Client: The target is phosphoribosylglycinamide formyltransferase from Mycobacterium tuberculosis.

Target sequence: MQEPLRVPPSAPARLVVLASGTGSLLRSLLDAAVGDYPARVVAVGVDRECRAAEIAAEASVPVFTVRLADHPSRDAWDVAITAATAAHEPDLVVSAGFMRILGPQFLSRFYGRTLNTHPALLPAFPGTHGVADALAYGVKVTGATVHLVDAGTDTGPILAQQPVPVLDGDDEETLHERIKVTERRLLVAAVAALATHGVTVVGRTATMGRKVTIG

Starting binder: MKKTLVELLQELIDKIKEVDEDLPKDEYEFLYEKIGDEIVDENQDELSELEIFELVHLIDEIIKFEVIKRAEKAQQ

Computed backbone of the complex, before any changes:
């Protein structure tokens, strides 16, 4: 029997957000992480020049940049992003539109405390084409998933899911935008729940003691 | 003029073929990843968020295929 992974409550949790792009998930976390919200964004890590870095700077949140091009190997990059993230002493890490696979050094340090979102109801439609695949298959309900990051792609224990209808006339862009609204809200709720309650993982089952819901 | 995803992927393949055939796997795989990263960086301002996600993941799949193909050839 595998030993349970236990991640204790961390409120008020220190969040590091990793991003590579437009930063819409980051903006949602920044907007939500005020007042009584049980977490704060203490730094944003990026792997390139991107809008997310500008959003962080506008919010007076420290930004660190760890480019692949600046390192002699993937292992060196893995060490560098792990160290840069750790320097901010995060309780939780949020992969929010981050384009790089996180390596073994990062995962050995932050497993159980790193979250990601996926624009489908996992295990259905994993991978880069989840929205297009759902549409092509003709499902009437898809959704968003928040999960812990492990060594695979979209394979970690699921923390929360929320359904999203597929509407007549949707194309990939319109469906993806509807899913993104749900993704942002679900991520904000999942971070709050994890910070407040922690999580216990047995096998693939993650239990936070309270169901994460939006709306 | 905005390049199509097909044109960008062809550029990736062409640049991968120029990588030194004598490099060990860890080195050529990382060079392939750097080439892919450069293509994204040079073109991302012309692409929508969805197009960027598609490009990144297609690049990753091509790199995976090319690494496997090269590794299999080296075993022969």
């Amino acid at each position: 029997m595998q030993e349970p992974l236990r991640v204790p409550p961390s409120a008020p949790a220190r969040l590091v957000v990793l991003a590579s792009g437009t930063g819409s998930l980051l903006r949602s976390l920044l907007d939500a992480a005020v007042g009584d919200y049980p977490a704060r964004v203490v730094a944003v890590g990026v792997d390139r020049e991107c809008r997310a870095a500008e959003i962080a700077a506008e919010a007076s949140v420290p930004v660190f940049t760890v480019r692949l091009a600046d390192h002699p190997s993937r292992d060196a990059w893995d060490v560098a992003i792990t160290a840069a993230t750790a320097a901010h002493e995060p309780d939780l890490v949020v992969s929010a539109g981050f384009m790089r696979i996180l390596g073994p050094q990062f995962l050995s340090r932050f497993y159980g405390r790193t979250l990601n979102t996926h624009p489908a109801l996992l295990p259905a439609f994993p991978g880069t084409h989840g929205v297009a695949d759902a549409l092509a298959y003709g499902v009437k309900v898809t959704g968003a998933t928040v999960h812990l990051v492990d060594a695979g792609t979209d394979t970690g224990p699921i923390l929360a899911q929320q359904p999203v209808p597929v509407l007549d006339g949707d194309d990939e862009e319109t469906l993806h935008e509807r899913i993104k609204v749900t993704e942002r809200r679900l991520l904000v709720a999942a971070v709050a729940a994890l910070a407040t309650h922690g999580v216990t993982v047995v096998g693939r089952t993650a239990t936070m003691g309270r169901k994460v819901t939006i709306g | 003029m905005k390049k199509t995803l097909v044109e960008l992927l062809q550029e990736l393949i062409d640049k991968i073929k120029e990588v030194d055939e004598d490099l060990p796997k860890d080195e050529y795989e990382f060079l392939y990843e750097k080439i892919g990263d450069e293509i994204v960086d040079e073109n991302q301002d012309e692409l929508s968020e969805l197009e960027i996600f598609e490009l990144v993941h297609l690049i990753d799949e091509i790199i995976k295929f090319e690494v496997i193909k090269r590794a299999e050839k080296a075993q022969q």

Consultant: All structures and mutation effects here come from computational predictions, not measurements.

Client: What happens with Asp37→Glu, Glu54→Arg and Val56→Ile in the binder?

Consultant: Asp37, on helix 2, pairs with target Arg48 and Arg100 but lies near the like-charged Asp47. On helix 3, Glu54 sits near target Glu172, and Val56 touches target Met99.

The calculation favors this variant, which becomes the parent. Arg54 forms a salt bridge with Glu172 and hydrogen bonds to target His129 and the Thr128 backbone. Glu37 keeps both arginine partners, while Ile56 reaches Arg100 as well as Met99. Relief of charge repulsion probably contributes, though no mutation is isolated.

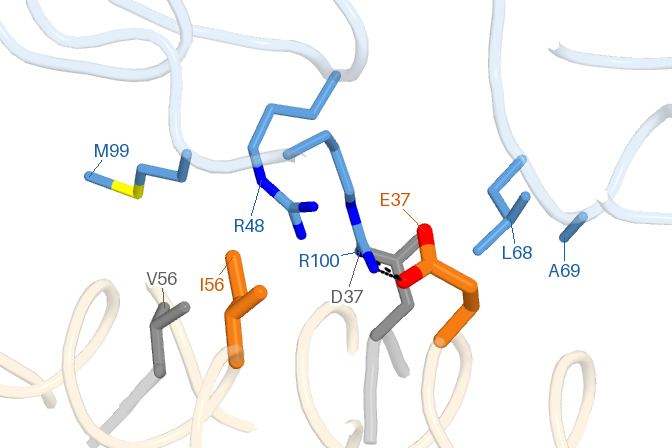
Asp37→Glu and Val56→Ile, with old side chains gray, new ones orange, and target residues including Arg48, Met99 and Arg100 blue. Throughout, dashed lines are the polar contacts of just the one model drawn; only those that persist from model to model count as bonds in the text.

Client: What about Gln44→Val?

Consultant: Gln44, on helix 2, hydrogen bonds to target Arg48. Replacing it is expected to hurt greatly, and the parent stays. The binder can no longer be placed reliably, so there are no new contacts to interpret. Valine's side chain cannot hydrogen bond and suits helices less well; either could matter.

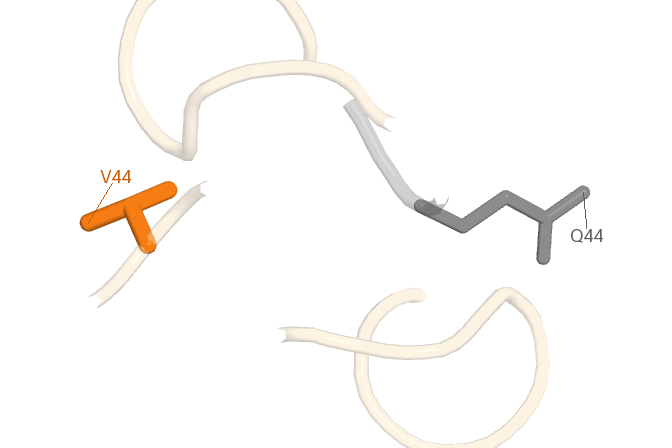
Gln44→Val, with the old binder overlaid on the new pose.

Client: How do Glu33→Trp, Glu49→Met and Phe53→Tyr fare together?

Consultant: Glu33 pairs with target Arg74. The binder's Glu49 hydrogen bonds to target Thr22, and Phe53 rests against target Met99 and Thr128.

The combination is computed to be unfavorable and is dropped. Trp33 and Met49 still touch Arg74 and Thr22, respectively, but without the polar bonds, while Tyr53 keeps the same neighbors. Binder Glu37 and Asp41 also lose their salt bridges to target Arg48. These polar losses may explain the result.

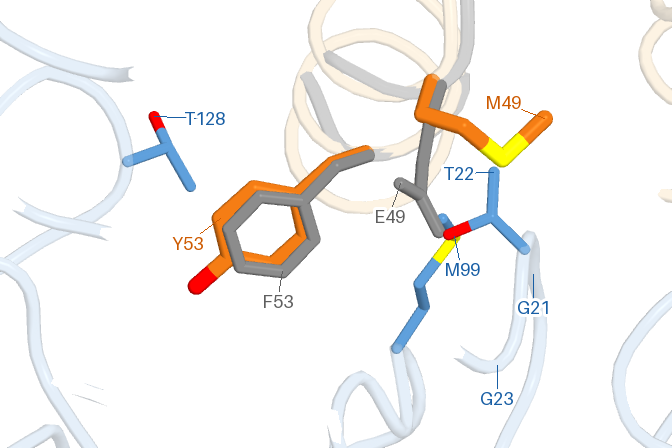
Glu49→Met and Phe53→Tyr beside target Gly21, Thr22, Met99 and Thr128.

Client: And Phe30→Gln?

Consultant: Phe30, on helix 2, lies against His71 and Pro72 in a target loop. This mutation is strongly favored by the calculation and joins the parent. Gln30 keeps both contacts and hydrogen bonds to the backbone of target Ala69. Binder Glu29 also gains a bond to the backbone of target Arg74, although Glu37 loses some contacts. A flexible polar side chain seems to suit this loop better than an aromatic ring.

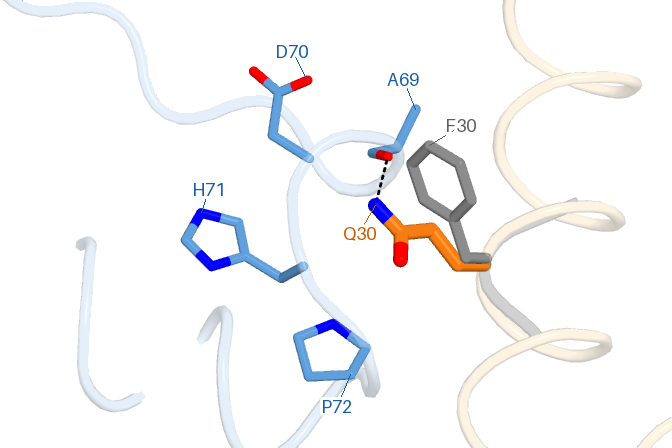
Phe30→Gln beside target Ala69, His71 and Pro72, with the old binder overlaid on the new pose.

Client: What do Arg54→Glu and His57→Met do?

Consultant: Arg54 engages target Thr128, His129 and Glu172. His57 touches Thr128 and hydrogen bonds to the backbone of target Met99.

The pair is strongly disfavored, so the parent stands. Glu54 only grazes His129, and Met57 rests on target Ile101. Losing the salt bridge to Glu172 is a plausible cause, but the histidine's lost bond may count too.

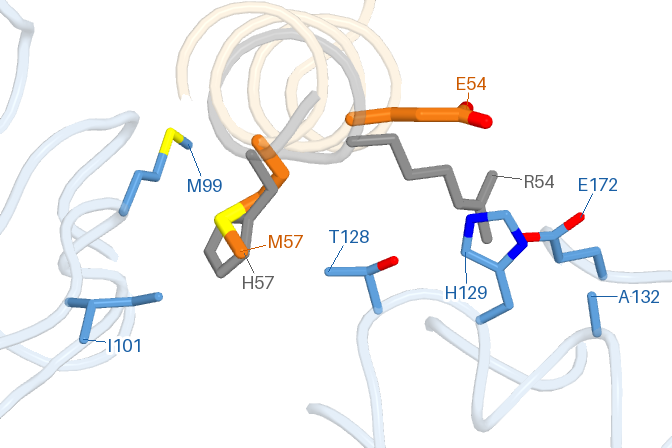
Arg54→Glu and His57→Met near target Ile101, Thr128, His129 and Glu172.

Client: How about Gln44→Lys?

Consultant: The parent's Gln44 still bonds to target Arg48. The change is computed to be about neutral and is not kept. Lys44 bonds instead to the backbone of the target's Glu49. Considered alongside valine, this suggests that a long, polar, helix-friendly residue matters more than a particular partner.

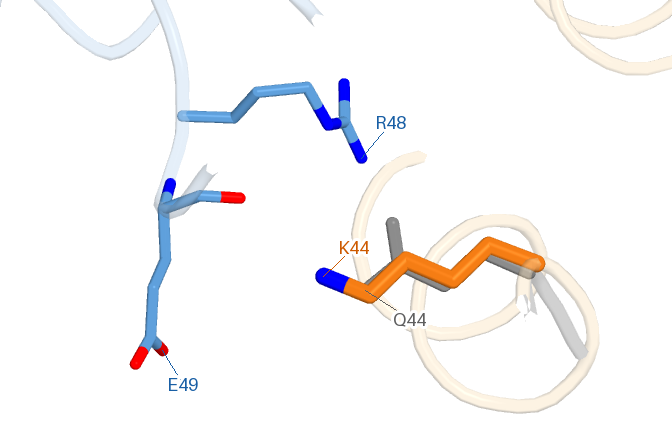
Gln44→Lys with target Arg48 and Glu49.

Client: What comes of Glu33→Asn with Ile52→Leu?

Consultant: Glu33 touches target Leu68 and Ala69 and pairs with Arg74, while Ile52 touches target Met99. Together the mutations are expected to help, and this variant becomes the parent.

Asn33 retains only Leu68, and Leu52 stays on Met99. Elsewhere, binder Asp26, Glu37 and Val40 gain contacts with target Pro72, Ala69 and Arg48, respectively. Helix 2 may settle more snugly despite the lost salt bridge, but the credit cannot be divided between the mutations.

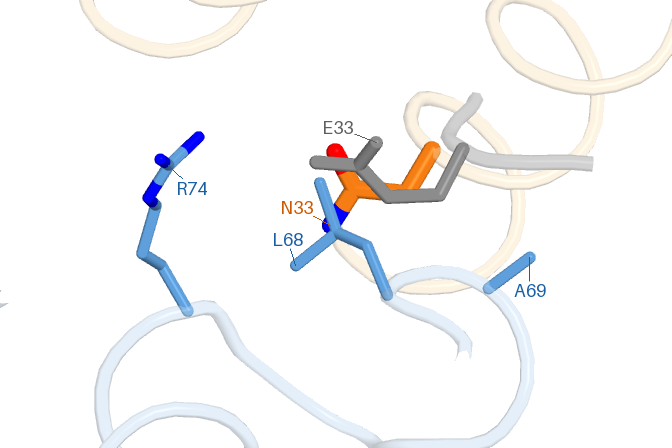
Glu33→Asn near target Leu68, Ala69 and Arg74.

Client: And Asp41→Gly?

Consultant: Asp41, on helix 2, forms salt bridges with target Arg48 and Arg67. The calculation shows little preference, so the parent remains. Gly41 hardly reaches Arg48, and binder Glu37 also loses its pairing with Arg67. These bridges apparently add little, perhaps because water competes for the charges.

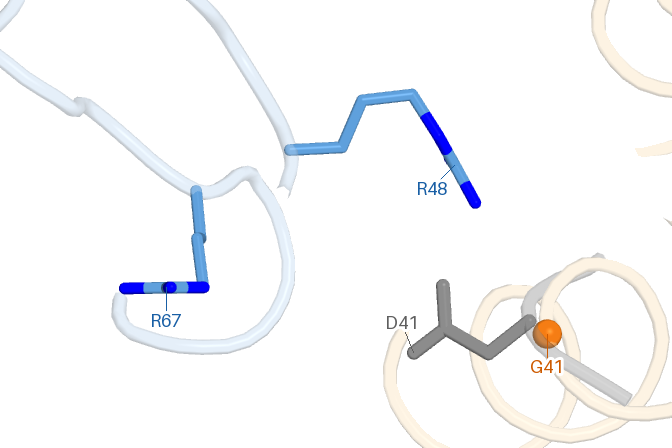
Asp41→Gly beside target Arg48 and Arg67.

Client: What about Asp26→Arg plus Phe53→Leu?

Consultant: Asp26 touches target Pro72, and Phe53 lies on target Met99 and Thr128. This variant is expected neither to help nor to hurt, and is set aside. Both new residues keep those contacts, suggesting that neither the negative charge at 26 nor the ring at 53 is essential.

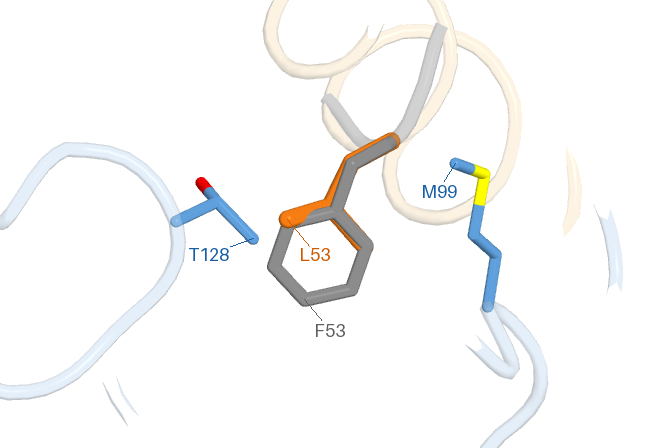
Phe53→Leu against target Met99 and Thr128.

Client: How does a variant with Asn33→Glu, Arg54→Glu and Ile56→Met compare?

Consultant: Asn33 touches target Leu68, Arg54 links target Thr128, His129 and Glu172, and Ile56 lies against target Met99 and Arg100.

It is computed to be highly unfavorable and is discarded. Glu33 regains the bridge to target Arg74, and Met56 keeps isoleucine's partners. Glu54 hydrogen bonds to His129 but loses Thr128 and Glu172. The charge reversal at 54 is again the likeliest cause, though it does not occur alone.

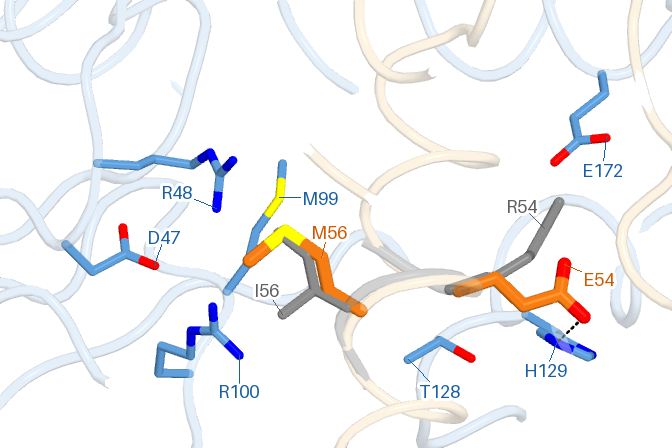
Arg54→Glu and Ile56→Met among target Met99, Arg100, Thr128, His129 and Glu172.

Client: What happens with Gln30→Lys and Asp41→Glu?

Consultant: Gln30 bonds to the backbone of target Ala69 and touches His71 and Pro72; Asp41 pairs with target Arg48 and Arg67. The computed result is essentially unchanged, and the parent is retained.

Lys30 lies along target Asp70, His71 and Pro72 without the hydrogen bond, while Glu41 just brushes Arg48. Glutamine's earlier advantage may therefore owe more to replacing phenylalanine with something flexible and polar than to that one bond.

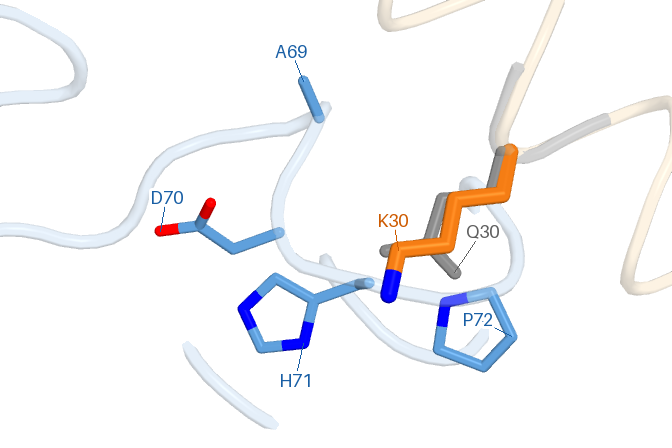
Gln30→Lys beside target Ala69, Asp70, His71 and Pro72.

Client: And Asn33→Lys, Arg54→Glu and His57→Asp?

Consultant: Asn33 contacts target Leu68, Arg54 meets target Thr128, His129 and Glu172, and His57 rests on target Ile101 and Thr128.

The calculation heavily disfavors this set, leaving the parent in place. No dependable arrangement emerges, so contacts cannot explain it. Plausibly, Glu54 is repelled by target Glu172 and Lys33 by target Arg74.

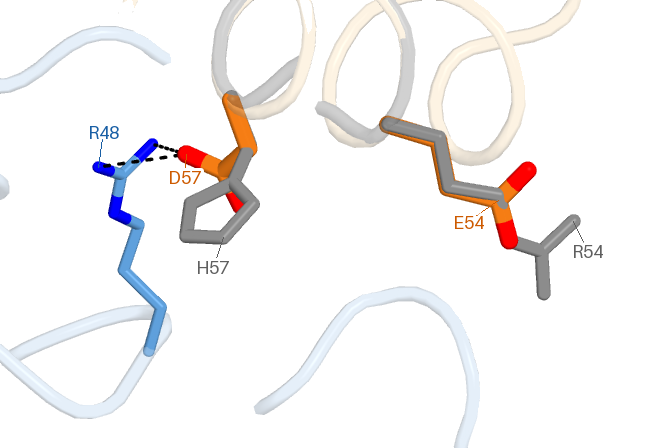
Arg54→Glu and His57→Asp with target Arg48, the old binder overlaid on the new pose.

Client: What does Ile56→Tyr do?

Consultant: Ile56 sits against target Met99 and Arg100. Tyrosine is neither favored nor disfavored, and is not adopted. It keeps both contacts and adds hydrogen bonds to target Asp47 and Arg48, but binder Lys34, Asp41 and Asp60 each lose a contact. The gains and losses may cancel.

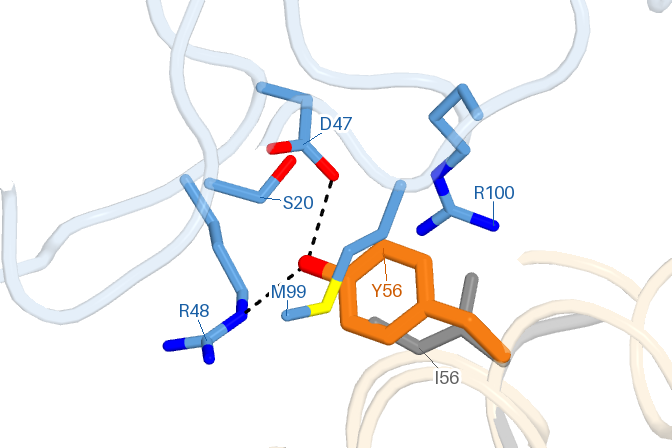
Ile56→Tyr among target Asp47, Arg48, Met99 and Arg100.

Client: How about Asp41→Tyr?

Consultant: Asp41 bridges to target Arg48 and Arg67 in the parent. The swap is expected to make little difference, so aspartate stays. Tyr41 finds no consistent target partner, which supports the inference from glycine that these bridges are dispensable.

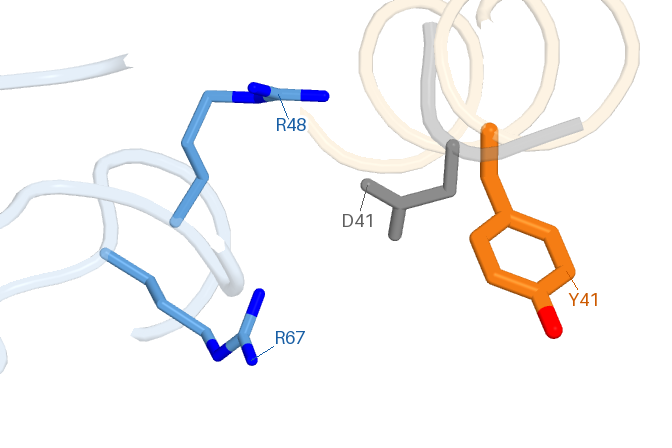
Asp41→Tyr with target Arg48 and Arg67.

Client: Which design comes out best overall?

Consultant: The one carrying Phe30→Gln, Glu33→Asn, Asp37→Glu, Ile52→Leu, Glu54→Arg and Val56→Ile, which the calculation strongly favors over the start.

Final binder: MKKTLVELLQELIDKIKEVDEDLPKDEYEQLYNKIGEEIVDENQDELSELELFRLIHLIDEIIKFEVIKRAEKAQQ

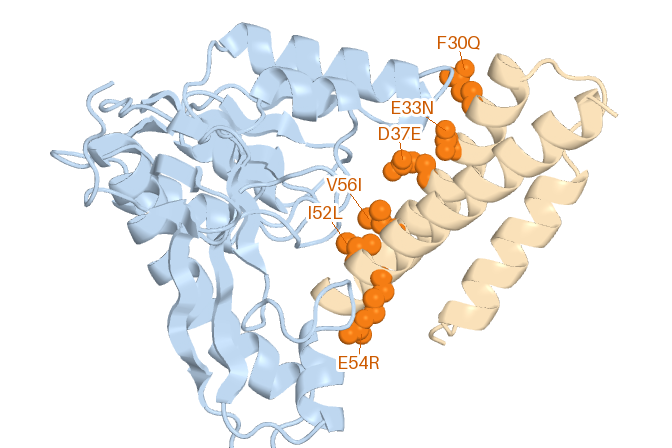
The final complex, with the target pale blue, the binder pale orange and the mutated side chains as orange spheres.

Client: So what does this target want from a binder?

Consultant: On binder helix 3, the predictions favor arginine at 54, facing target Glu172, Thr128 and His129. They also favor hydrophobic side chains at 52, 53 and 56 around target Met99, with some freedom of shape at 53 and 56.

On helix 2, the clearest preference is a flexible polar residue at 30, against the target loop from Ala69 to Pro72. Position 44 accepts glutamine or lysine. The favored design also sets Asn33 against target Leu68, and Glu37 among target Arg48, Arg67 and Arg100, whereas position 41 tolerates very different residues.

The predictions argue against phenylalanine at 30, valine at 44 and glutamate at 54. The first two rest on single mutations. The third is inferred from combinations, since every variant that restores that glutamate is strongly disfavored.